# Tuning a minibinder against NusB, mutation by mutation

The target is NusB, a bacterial transcription antitermination protein, here from Chloroflexota.

Target sequence: MGVTQKPEIFTNMLRRNRSKGRSLALQTLFEIDLTKHHMDDVLGHLMVESDLDENHLKFAREIVFGVLDKKKQIDSLIAECATEREVGDLSSLDKSVLRMGILELLDFSDTPPKVVVNEAVELAKIYGSDNSYKFVNGVLGSVLQKLKIKE

Starting minibinder, 89 residues: MSEKEKRKKLYRKLARELRDKAYKKAMQLSNIAPEEEAAKLFEKIQKLNEELQKILEETDDIDEGFKEYLEKMEKILKKIEELIEKMKQ

Here is the predicted structure of the unmutated complex.
Amino acid sequence: MGVTQKPEIFTNMLRRNRSKGRSLALQTLFEIDLTKHHMDDVLGHLMVESDLDENHLKFAREIVFGVLDKKKQIDSLIAECATEREVGDLSSLDKSVLRMGILELLDFSDTPPKVVVNEAVELAKIYGSDNSYKFVNGVLGSVLQKLKIKE
Amino acid sequence: MSEKEKRKKLYRKLARELRDKAYKKAMQLSNIAPEEEAAKLFEKIQKLNEELQKILEETDDIDEGFKEYLEKMEKILKKIEELIEKMKQ
């Protein structure tokens, strides 16, 4: 009869670790975009020394590889949905958060879209400028509408 | 596990935490300063961490190496915070 408590505690633990996985993926994507370092080198120095277990490192790698593989598709969506700014004027941070969020909306159907957006907004609050989180929220909301994904 | 190996593990953990803090601050700086400033900071942070890993693997006096690493990383963190305040005007 303890099944209800055990799954909830386990689920909360997985959510916290995924947030750290997303932070690692964001740092990786940001460094690649900013420095033009090779992906393998960036992954090597950021992920080899991480405390995250292998499943969450795999999650971070899948996000990074997915973004790089689909970068043109993702950037096209950003250009269509970012009505107040040109894509070329976006900071590397804002681009990285948006690319990662869009990749999750496209390829990670097991993650509820509201969770994807909320996590992206939180990353923008932690790493971005004072206005980044509002911008990220607006663009991802527009992407959800364009992809016809419910909330 | 030997005392030296326990200390290496501790130093790697502390270095990782400090690196992540410094990267976070450099990412925040990139929003309000030229991105080349942030890129240069990423390079410096990476070099310091690579140097520490070599010291931890290749030398017997890891305590002095880690102390030197801490001093350099604290200077980087302080510089980043000063730049952030300056750029906010």
């Amino acid at each position: 009869m303890g099944v209800t408590q055990k799954p909830e505690i386990f689920t909360n633990m997985l959510r916290r670790n995924r947030s750290k996985g997303r932070s690692l993926a964001l740092q990786t994507l940001f460094e690649i975009d900013l420095t033009k370092h090779h992906m393998d080198d960036v992954l090597g120095h950021l992920m080899v020394e991480s405390d995250l277990d292998e499943n969450h490192l795999k999650f971070a790698r899948e996000i990074v590889f997915g973004v790089l593989d689909k970068k043109k598709q993702i950037d096209s969506l950003i250009a269509e949905c970012a009505t107040e700014r040109e894509v070329g004027d976006l900071s590397s941070l804002d681009k990285s958060v948006l690319r990662m969020g869009i990749l999750e909306l496209l390829d990670f159907s097991d993650t509820p879209p509201k969770v994807v957006v909320n996590e992206a907004v939180e990353l923008a609050k932690i790493y971005g400028s004072d206005n980044s989180y509002k911008f990220v929220n607006g663009v991802l909301g527009s992407v959800l509408q364009k992809l016809k994904i419910k909330e | 596990m030997s005392e030296k190996e326990k200390r290496k593990k501790l130093y790697r953990k502390l270095a990782r935490e400090l690196r992540d803090k410094a990267y976070k601050k450099a990412m925040q700086l990139s929003n309000i300063a030229p991105e080349e400033e942030a890129a240069k900071l990423f390079e410096k942070i990476q070099k310091l961490n690579e140097e520490l890993q070599k010291i931890l693997e290749e030398t017997d006096d890891i305590d002095e190496g880690f102390k030197e690493y801490l001093e350099k990383m604290e200077k980087i963190l302080k510089k980043i915070e000063e730049l952030i305040e300056k750029m906010k005007q």

The site on NusB combines helices and loops. Its Leu26, Phe30, Leu34, Leu46 and Tyr127 offer hydrophobic surface, with polar Glu31 and Ser92 alongside, while the stretches around its Glu49 and Gly128 expose backbone for hydrogen bonding. The binder meets this site with its first two helices.

All structures here are models, and whether a mutation strengthens, weakens or maintains binding is computed rather than measured. Each mutant is made from the baseline, the best design so far, and is compared with it. Only an improvement is carried forward.

## 1. A39L

Ala39, on the binder's second helix, rests against the target's Leu34. With leucine there, computed binding goes down. The model cannot place this mutant reliably, so no contacts are available to explain the loss.

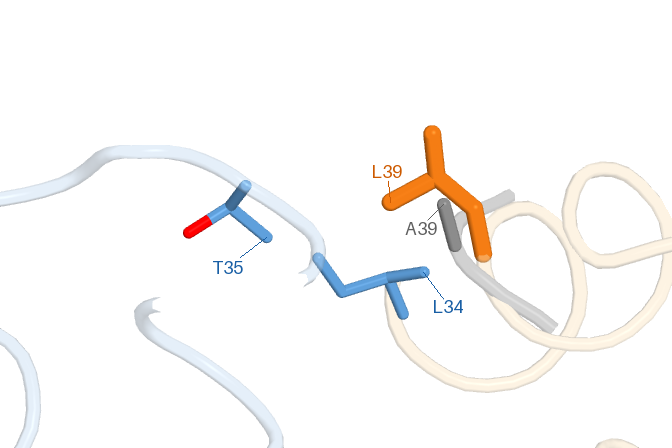
A39L beside target Leu34 and Thr35, with the old side chain gray, the new one orange and target residues blue. Only one of the repeated predictions is pictured each time, with dashes for its possible hydrogen bonds; the text follows the consensus of the predictions, so the two can differ.

## 2. K24R

Lys24, on the binder's first helix, lies against target Ile126 and Tyr127. Predicted affinity is essentially unchanged with arginine, and lysine stays. Arg24 touches only Tyr127 of that pair, suggesting that either long, positive side chain can serve here.

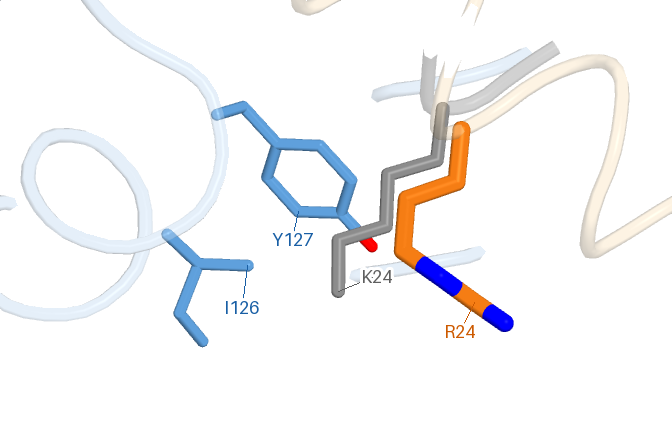
K24R next to target Ile126 and Tyr127.

## 3. A39F

The binder's Ala39 trades the methyl group touching target Leu34 for an aromatic ring. The mutant is inferior by the score and has no dependable docked structure. A rigid ring may be hard to accommodate in this setting.

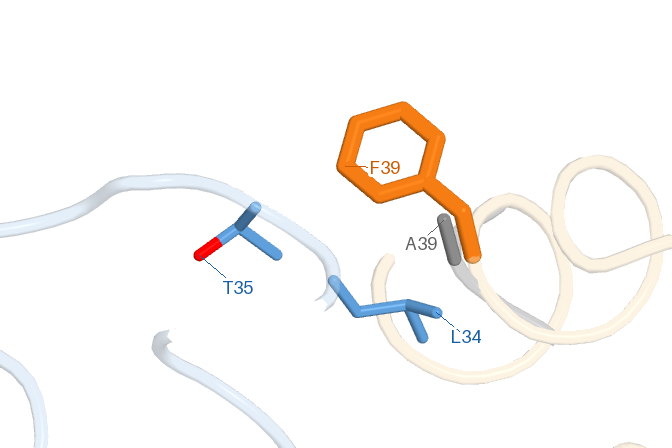
A39F with target Leu34 and Thr35.

## 4. E35Y

Glu35, on the binder's second helix, touches target Leu34 and hydrogen-bonds to both the backbone and side chain of target Ser92. Predicted affinity is lower with tyrosine. The complex becomes uncertain, but a bulky phenol is plausibly a poor substitute for the carboxylate in those bonds.

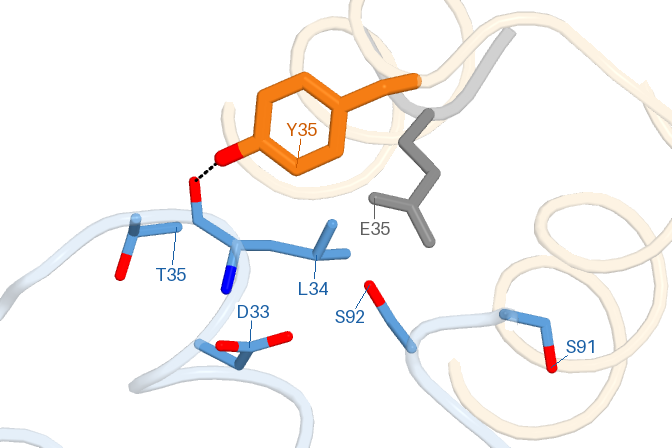
E35Y among target Asp33, Leu34 and Ser92.

## 5. R16K

Arg16, on the binder's first helix, leans on target Glu49 and hydrogen-bonds to its backbone. Computed binding goes down, and the binding mode is unresolved. Since lysine keeps the charge, arginine's reach and branched hydrogen-bond donors probably matter.

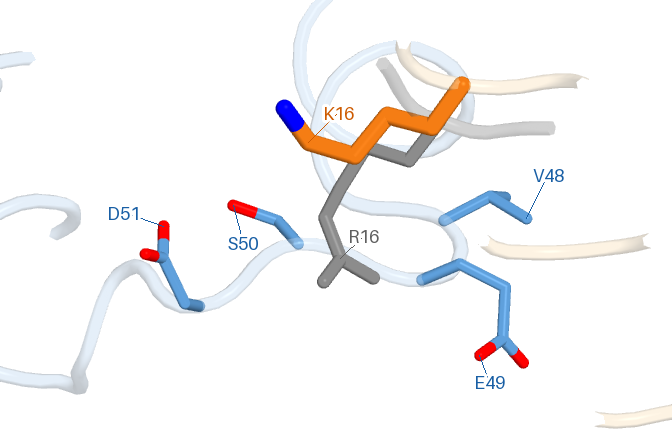
R16K at the target loop from Val48 to Asp51.

## 6. E35I + F42M

Binder Glu35 bonds to target Ser92, while binder Phe42, further along the second helix, sits against target Phe30, Glu31 and Leu34. The double mutant is inferior by the score, with no trustworthy placement. Losing either the carboxylate or the ring could be responsible.

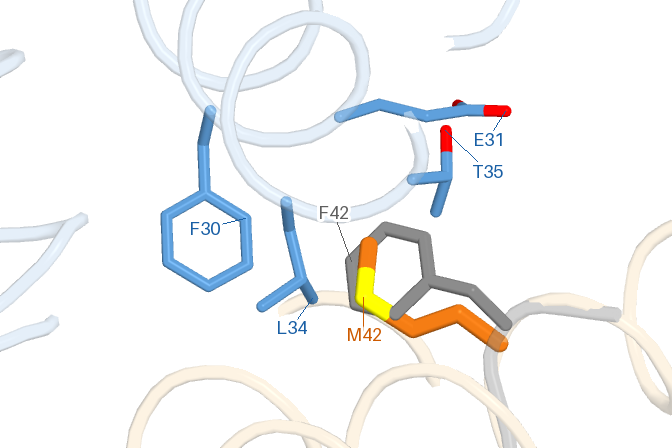
F42M, overlaid on the earlier design's pose, with target Phe30, Glu31 and Leu34.

## 7. F42N + Q46E

The binder's Phe42 covers target Phe30, Glu31 and Leu34, and its Gln46 only grazes target Glu31, His37 and His45. Predicted affinity is lower, and the model settles on no clear arrangement. Asparagine may give up too much hydrophobic surface, or the new glutamate may repel the target's Glu31.

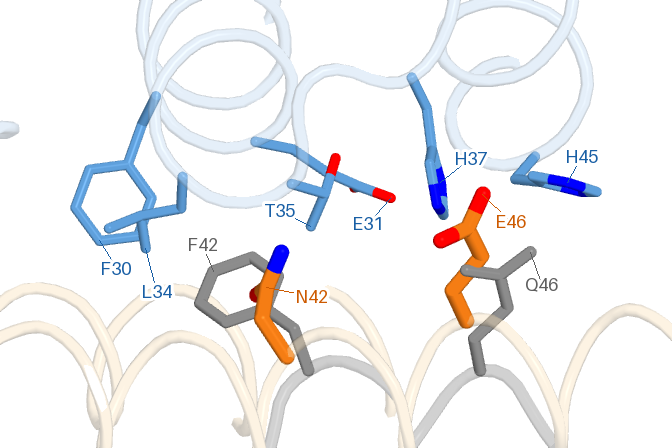
F42N and Q46E facing target Phe30, Glu31, Leu34, His37 and His45.

## 8. N31A + F42Y

Asn31, on the binder's first helix, hydrogen-bonds to the backbone of target Tyr127 and touches the adjoining Gly128 and Ser129. Binder Phe42 meets target Phe30, Glu31 and Leu34. Computed binding goes up sharply, and this mutant becomes the baseline.

Ala31 loses the hydrogen bond but stays against the loop, and Tyr42 keeps the same neighbors as phenylalanine. A smaller residue may fit the loop better, or a hydroxyl may suit the partly polar patch around the ring. This pair alone cannot separate the two.

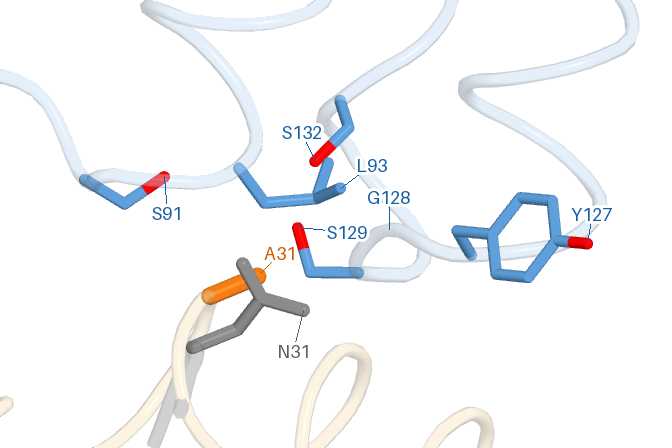
N31A beside target Tyr127, Gly128 and Ser129.

## 9. S30A

Ser30, on the binder's first helix, touches the target's Phe30. With alanine, predicted affinity is lower than for the new baseline. Ala30 meets the same ring, so the contacts do not explain the preference for serine.

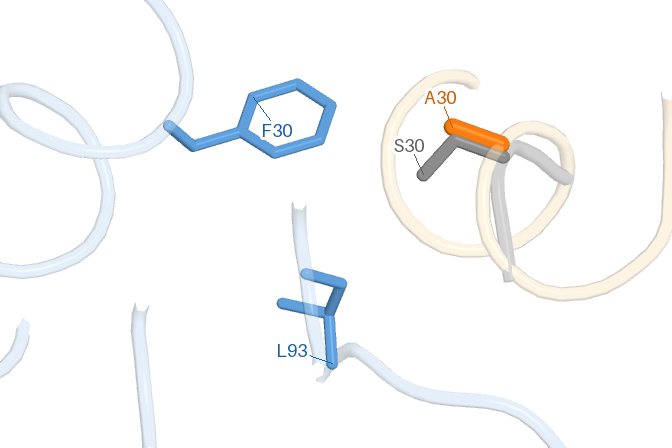
S30A with target Phe30 and Leu93.

## 10. Q28W

Gln28, on the binder's first helix, hydrogen-bonds to the backbone of target Ile126. It also lies against target Tyr127, with a hydrogen bond joining their main chains. Computed binding goes down steeply, leaving no reliable complex. Tryptophan lacks the side-chain amide, and its bulk may hold the two backbones apart.

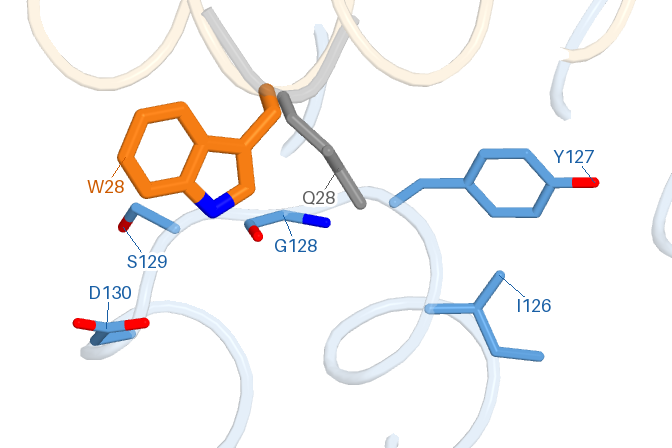
Q28W along the target stretch from Ile126 to Asp130.

## 11. Y42F

This reversal removes the hydroxyl from binder Tyr42, which contacts target Phe30, Glu31 and Leu34, while leaving binder Ala31 in place. The mutant is far inferior by the score.

Phe42 loses target Leu34. Farther away, binder Arg12 and Arg16 lose their packing against target Glu49, as does binder Tyr23 against target His45. The hydroxyl therefore matters in this background, perhaps by helping to seat the whole binder, although it shows no hydrogen bond to the target in the baseline.

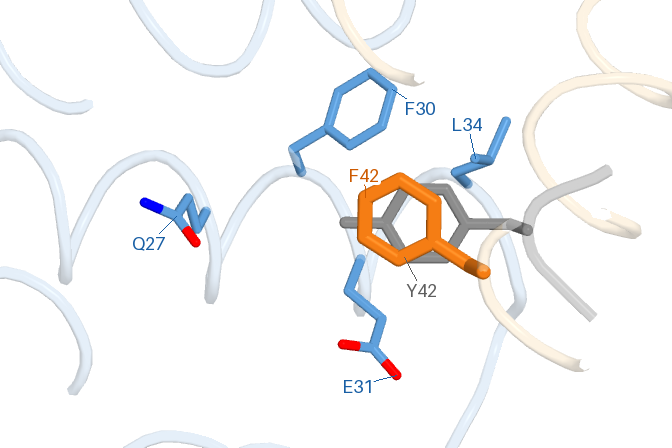
Y42F among target Gln27, Phe30, Glu31 and Leu34.

## 12. Y42E

Glutamate replaces the binder's Tyr42 ring against target Phe30, Glu31 and Leu34. Predicted affinity is much lower, and the docking is uncertain. Polarity alone seems insufficient: the mutation removes aromatic surface and would bring a negative charge toward the target's Glu31.

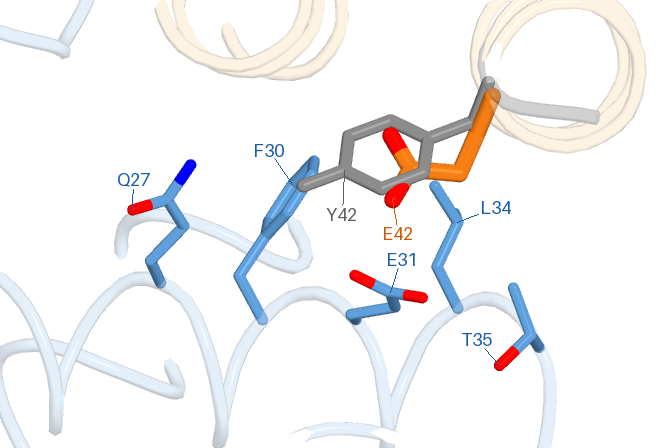
Y42E opposite target Phe30, Glu31 and Leu34.

## 13. R16Q + I32H

In this baseline, binder Arg16 hydrogen-bonds to the backbones of target Leu46 and Val48 and rests on the neighboring Glu49 and Ser50. Binder Ile32, on the same helix, touches target Ser129. Computed binding goes down by a wide margin.

Both new residues keep those packing partners, but Gln16 makes neither backbone bond. Binder Ala31 also leaves target Gly128, while binder Gln46 gains target His45. The missing bonds are a likely cause, though His32 may contribute.

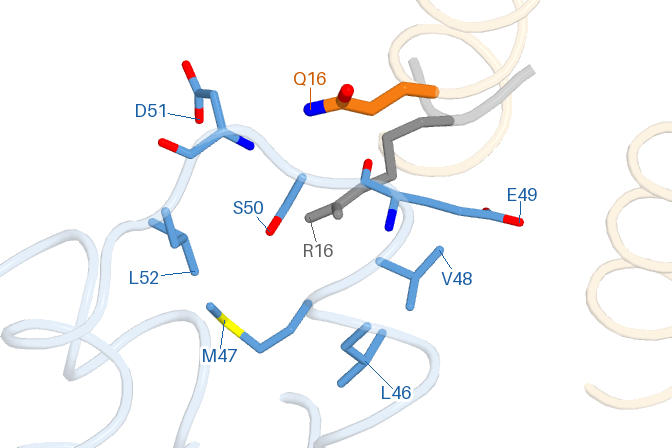
R16Q near target Leu46, Val48, Glu49 and Ser50.

## 14. R12N + M27W

On the binder's first helix, Arg12 touches target Glu49, and Met27 nestles among target Leu26, Gln27, Phe30 and Tyr127. The mutant is greatly inferior by the score and cannot be positioned with confidence. Rigid tryptophan may not fit where flexible methionine does, but its effect cannot be separated from the loss of Arg12.

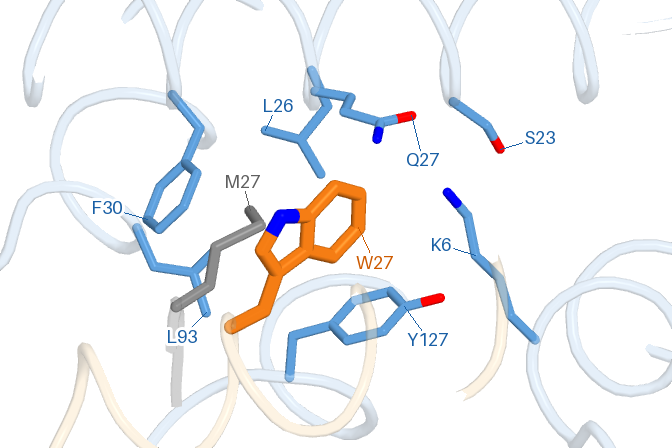
M27W surrounded by target Leu26, Gln27, Phe30 and Tyr127.

## 15. R16L + A39V

Binder Arg16 bonds to the target backbone at Leu46 and Val48, and binder Ala39 touches target Leu34. Predicted affinity is far lower.

Leu16 still meets target Glu49 and Ser50, and Val39 keeps target Leu34. Binder Arg12 even gains a salt bridge to target Glu49, and binder Gln46 reaches target His45. Leucine's side chain cannot donate hydrogen bonds, which again points to a need for arginine, although valine may share the blame.

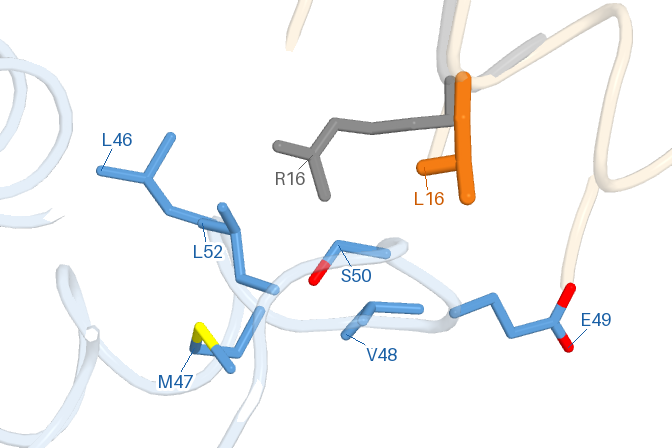
R16L beside target Leu46, Val48, Glu49 and Ser50.

## 16. R12A + R19F

The binder's Arg12 contacts target Glu49, while its Arg19, two turns along, bonds to the backbone of target His45 and leans on target Leu46. Computed binding goes down heavily, and no convincing complex emerges. Losing that bond, or positive charge near an acidic loop, could account for it.

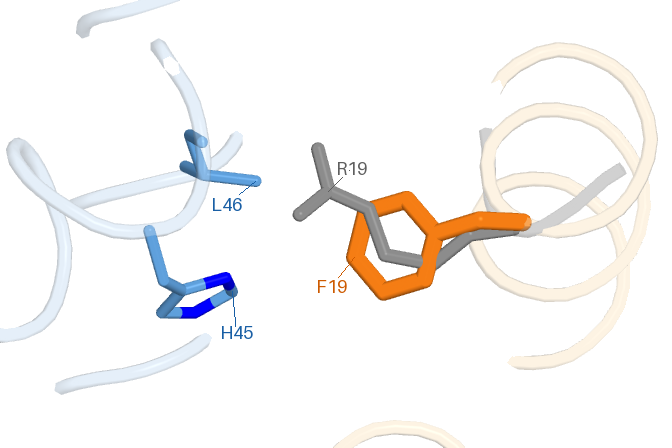
R19F with target His45 and Leu46.

## 17. E35D

Binder Glu35 bonds to the side chain and backbone of target Ser92, but sits near the like charge of target Asp33. Predicted affinity is higher with aspartate, which joins the baseline.

Asp35 keeps only the side-chain bond and remains near that charge. However, both it and binder Ala38 now touch target Leu34. The shorter side chain may let the second helix settle closer.

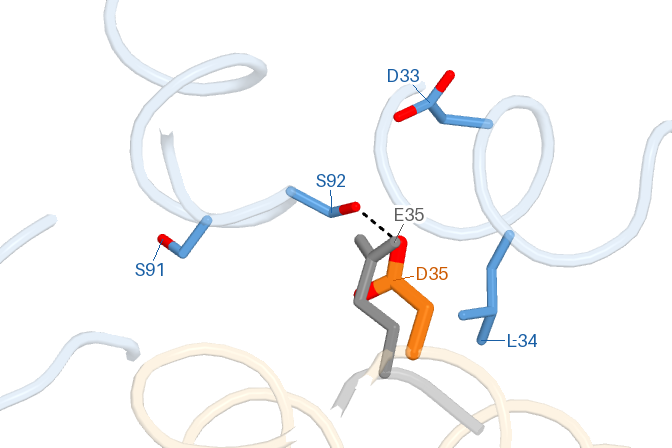
E35D among target Asp33, Leu34, Ser91 and Ser92.

## 18. I32V + D35I

Binder Ile32 now just brushes target Ser129, while binder Asp35 touches target Leu34 and bonds to target Ser92. This mutant is far inferior by the score.

Val32 stays marginal. Ile35 retains the leucine contact but loses the serine bond, and binder Ala38 parts from target Leu34. A new hydrogen bond from binder Tyr42 to target Glu31 does not compensate. Position 35 is the likelier cause, though it is not isolated.

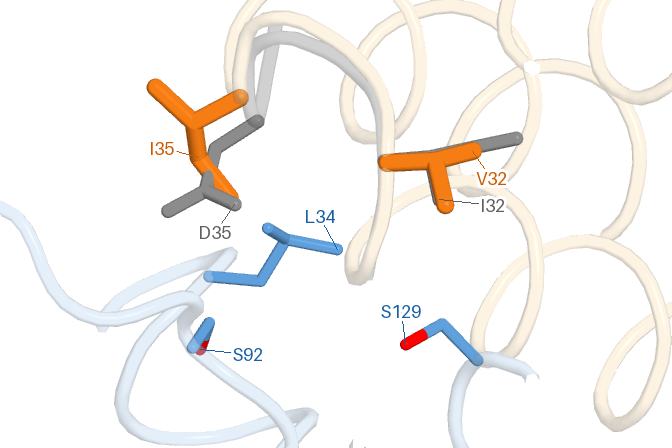
D35I and I32V with target Leu34, Ser92 and Ser129.

## 19. A39L + I55T

Binder Ala39 touches target Leu34, while Ile55, further along the binder's second helix, has no consistent target contact. Computed binding goes up, and both mutations are kept.

Leu39 spans target Leu34 and Thr35, and Thr55 remains off the interface. Binder Asp35 is no longer close to target Asp33, though binder Gln46 loses a hydrogen bond to target His45. Broader packing and less repulsion could explain the gain. Yet A39L alone was unfavorable in the starting design, so either the intervening mutations change its fit or Thr55 contributes.

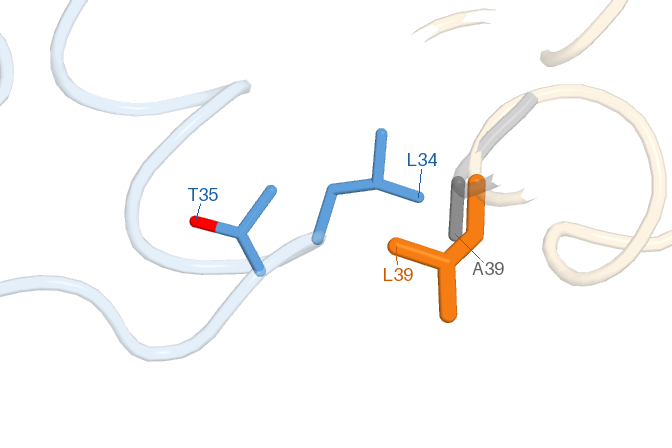
A39L against target Leu34 and Thr35.

## What NusB wants from a binder

The best design is mutant 19, carrying N31A + E35D + A39L + F42Y + I55T. Its modelled interface is confident, and its predicted affinity is far higher than the starting design's.

Final sequence: MSEKEKRKKLYRKLARELRDKAYKKAMQLSAIAPDEEALKLYEKIQKLNEELQKTLEETDDIDEGFKEYLEKMEKILKKIEELIEKMKQ

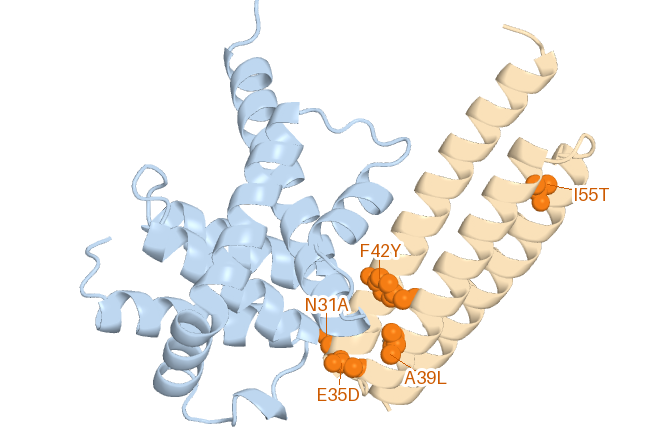
The final complex, with the target pale blue, the binder pale orange and side chains that differ from the start as orange spheres.

On the binder's first helix, the predictions favor side chains that hydrogen-bond to exposed target backbone: Arg16, which even lysine does not replace, Gln28, and probably Arg19. Binder Met27 fills the hydrophobic patch by target Phe30 and Tyr127, although, like Arg19, it is only mutated as part of a pair. Serine is preferred to alanine at binder position 30, while position 24 accepts lysine or arginine.

On the second helix, they favor tyrosine at 42, with both ring and hydroxyl, and a short acid at 35 that bonds to target Ser92. These residues join binder Ala38 and Leu39 around target Leu34. Leucine at 39 is supported only in the final combination, and the binder's Ala31 and Thr55 have no demonstrated benefit of their own.

The predictions discourage swapping hydrogen-bonding side chains for hydrophobic ones at binder positions 16, 28 and 35, and removing the ring at 42. Large aromatics at 39, and possibly at 27, also look best avoided.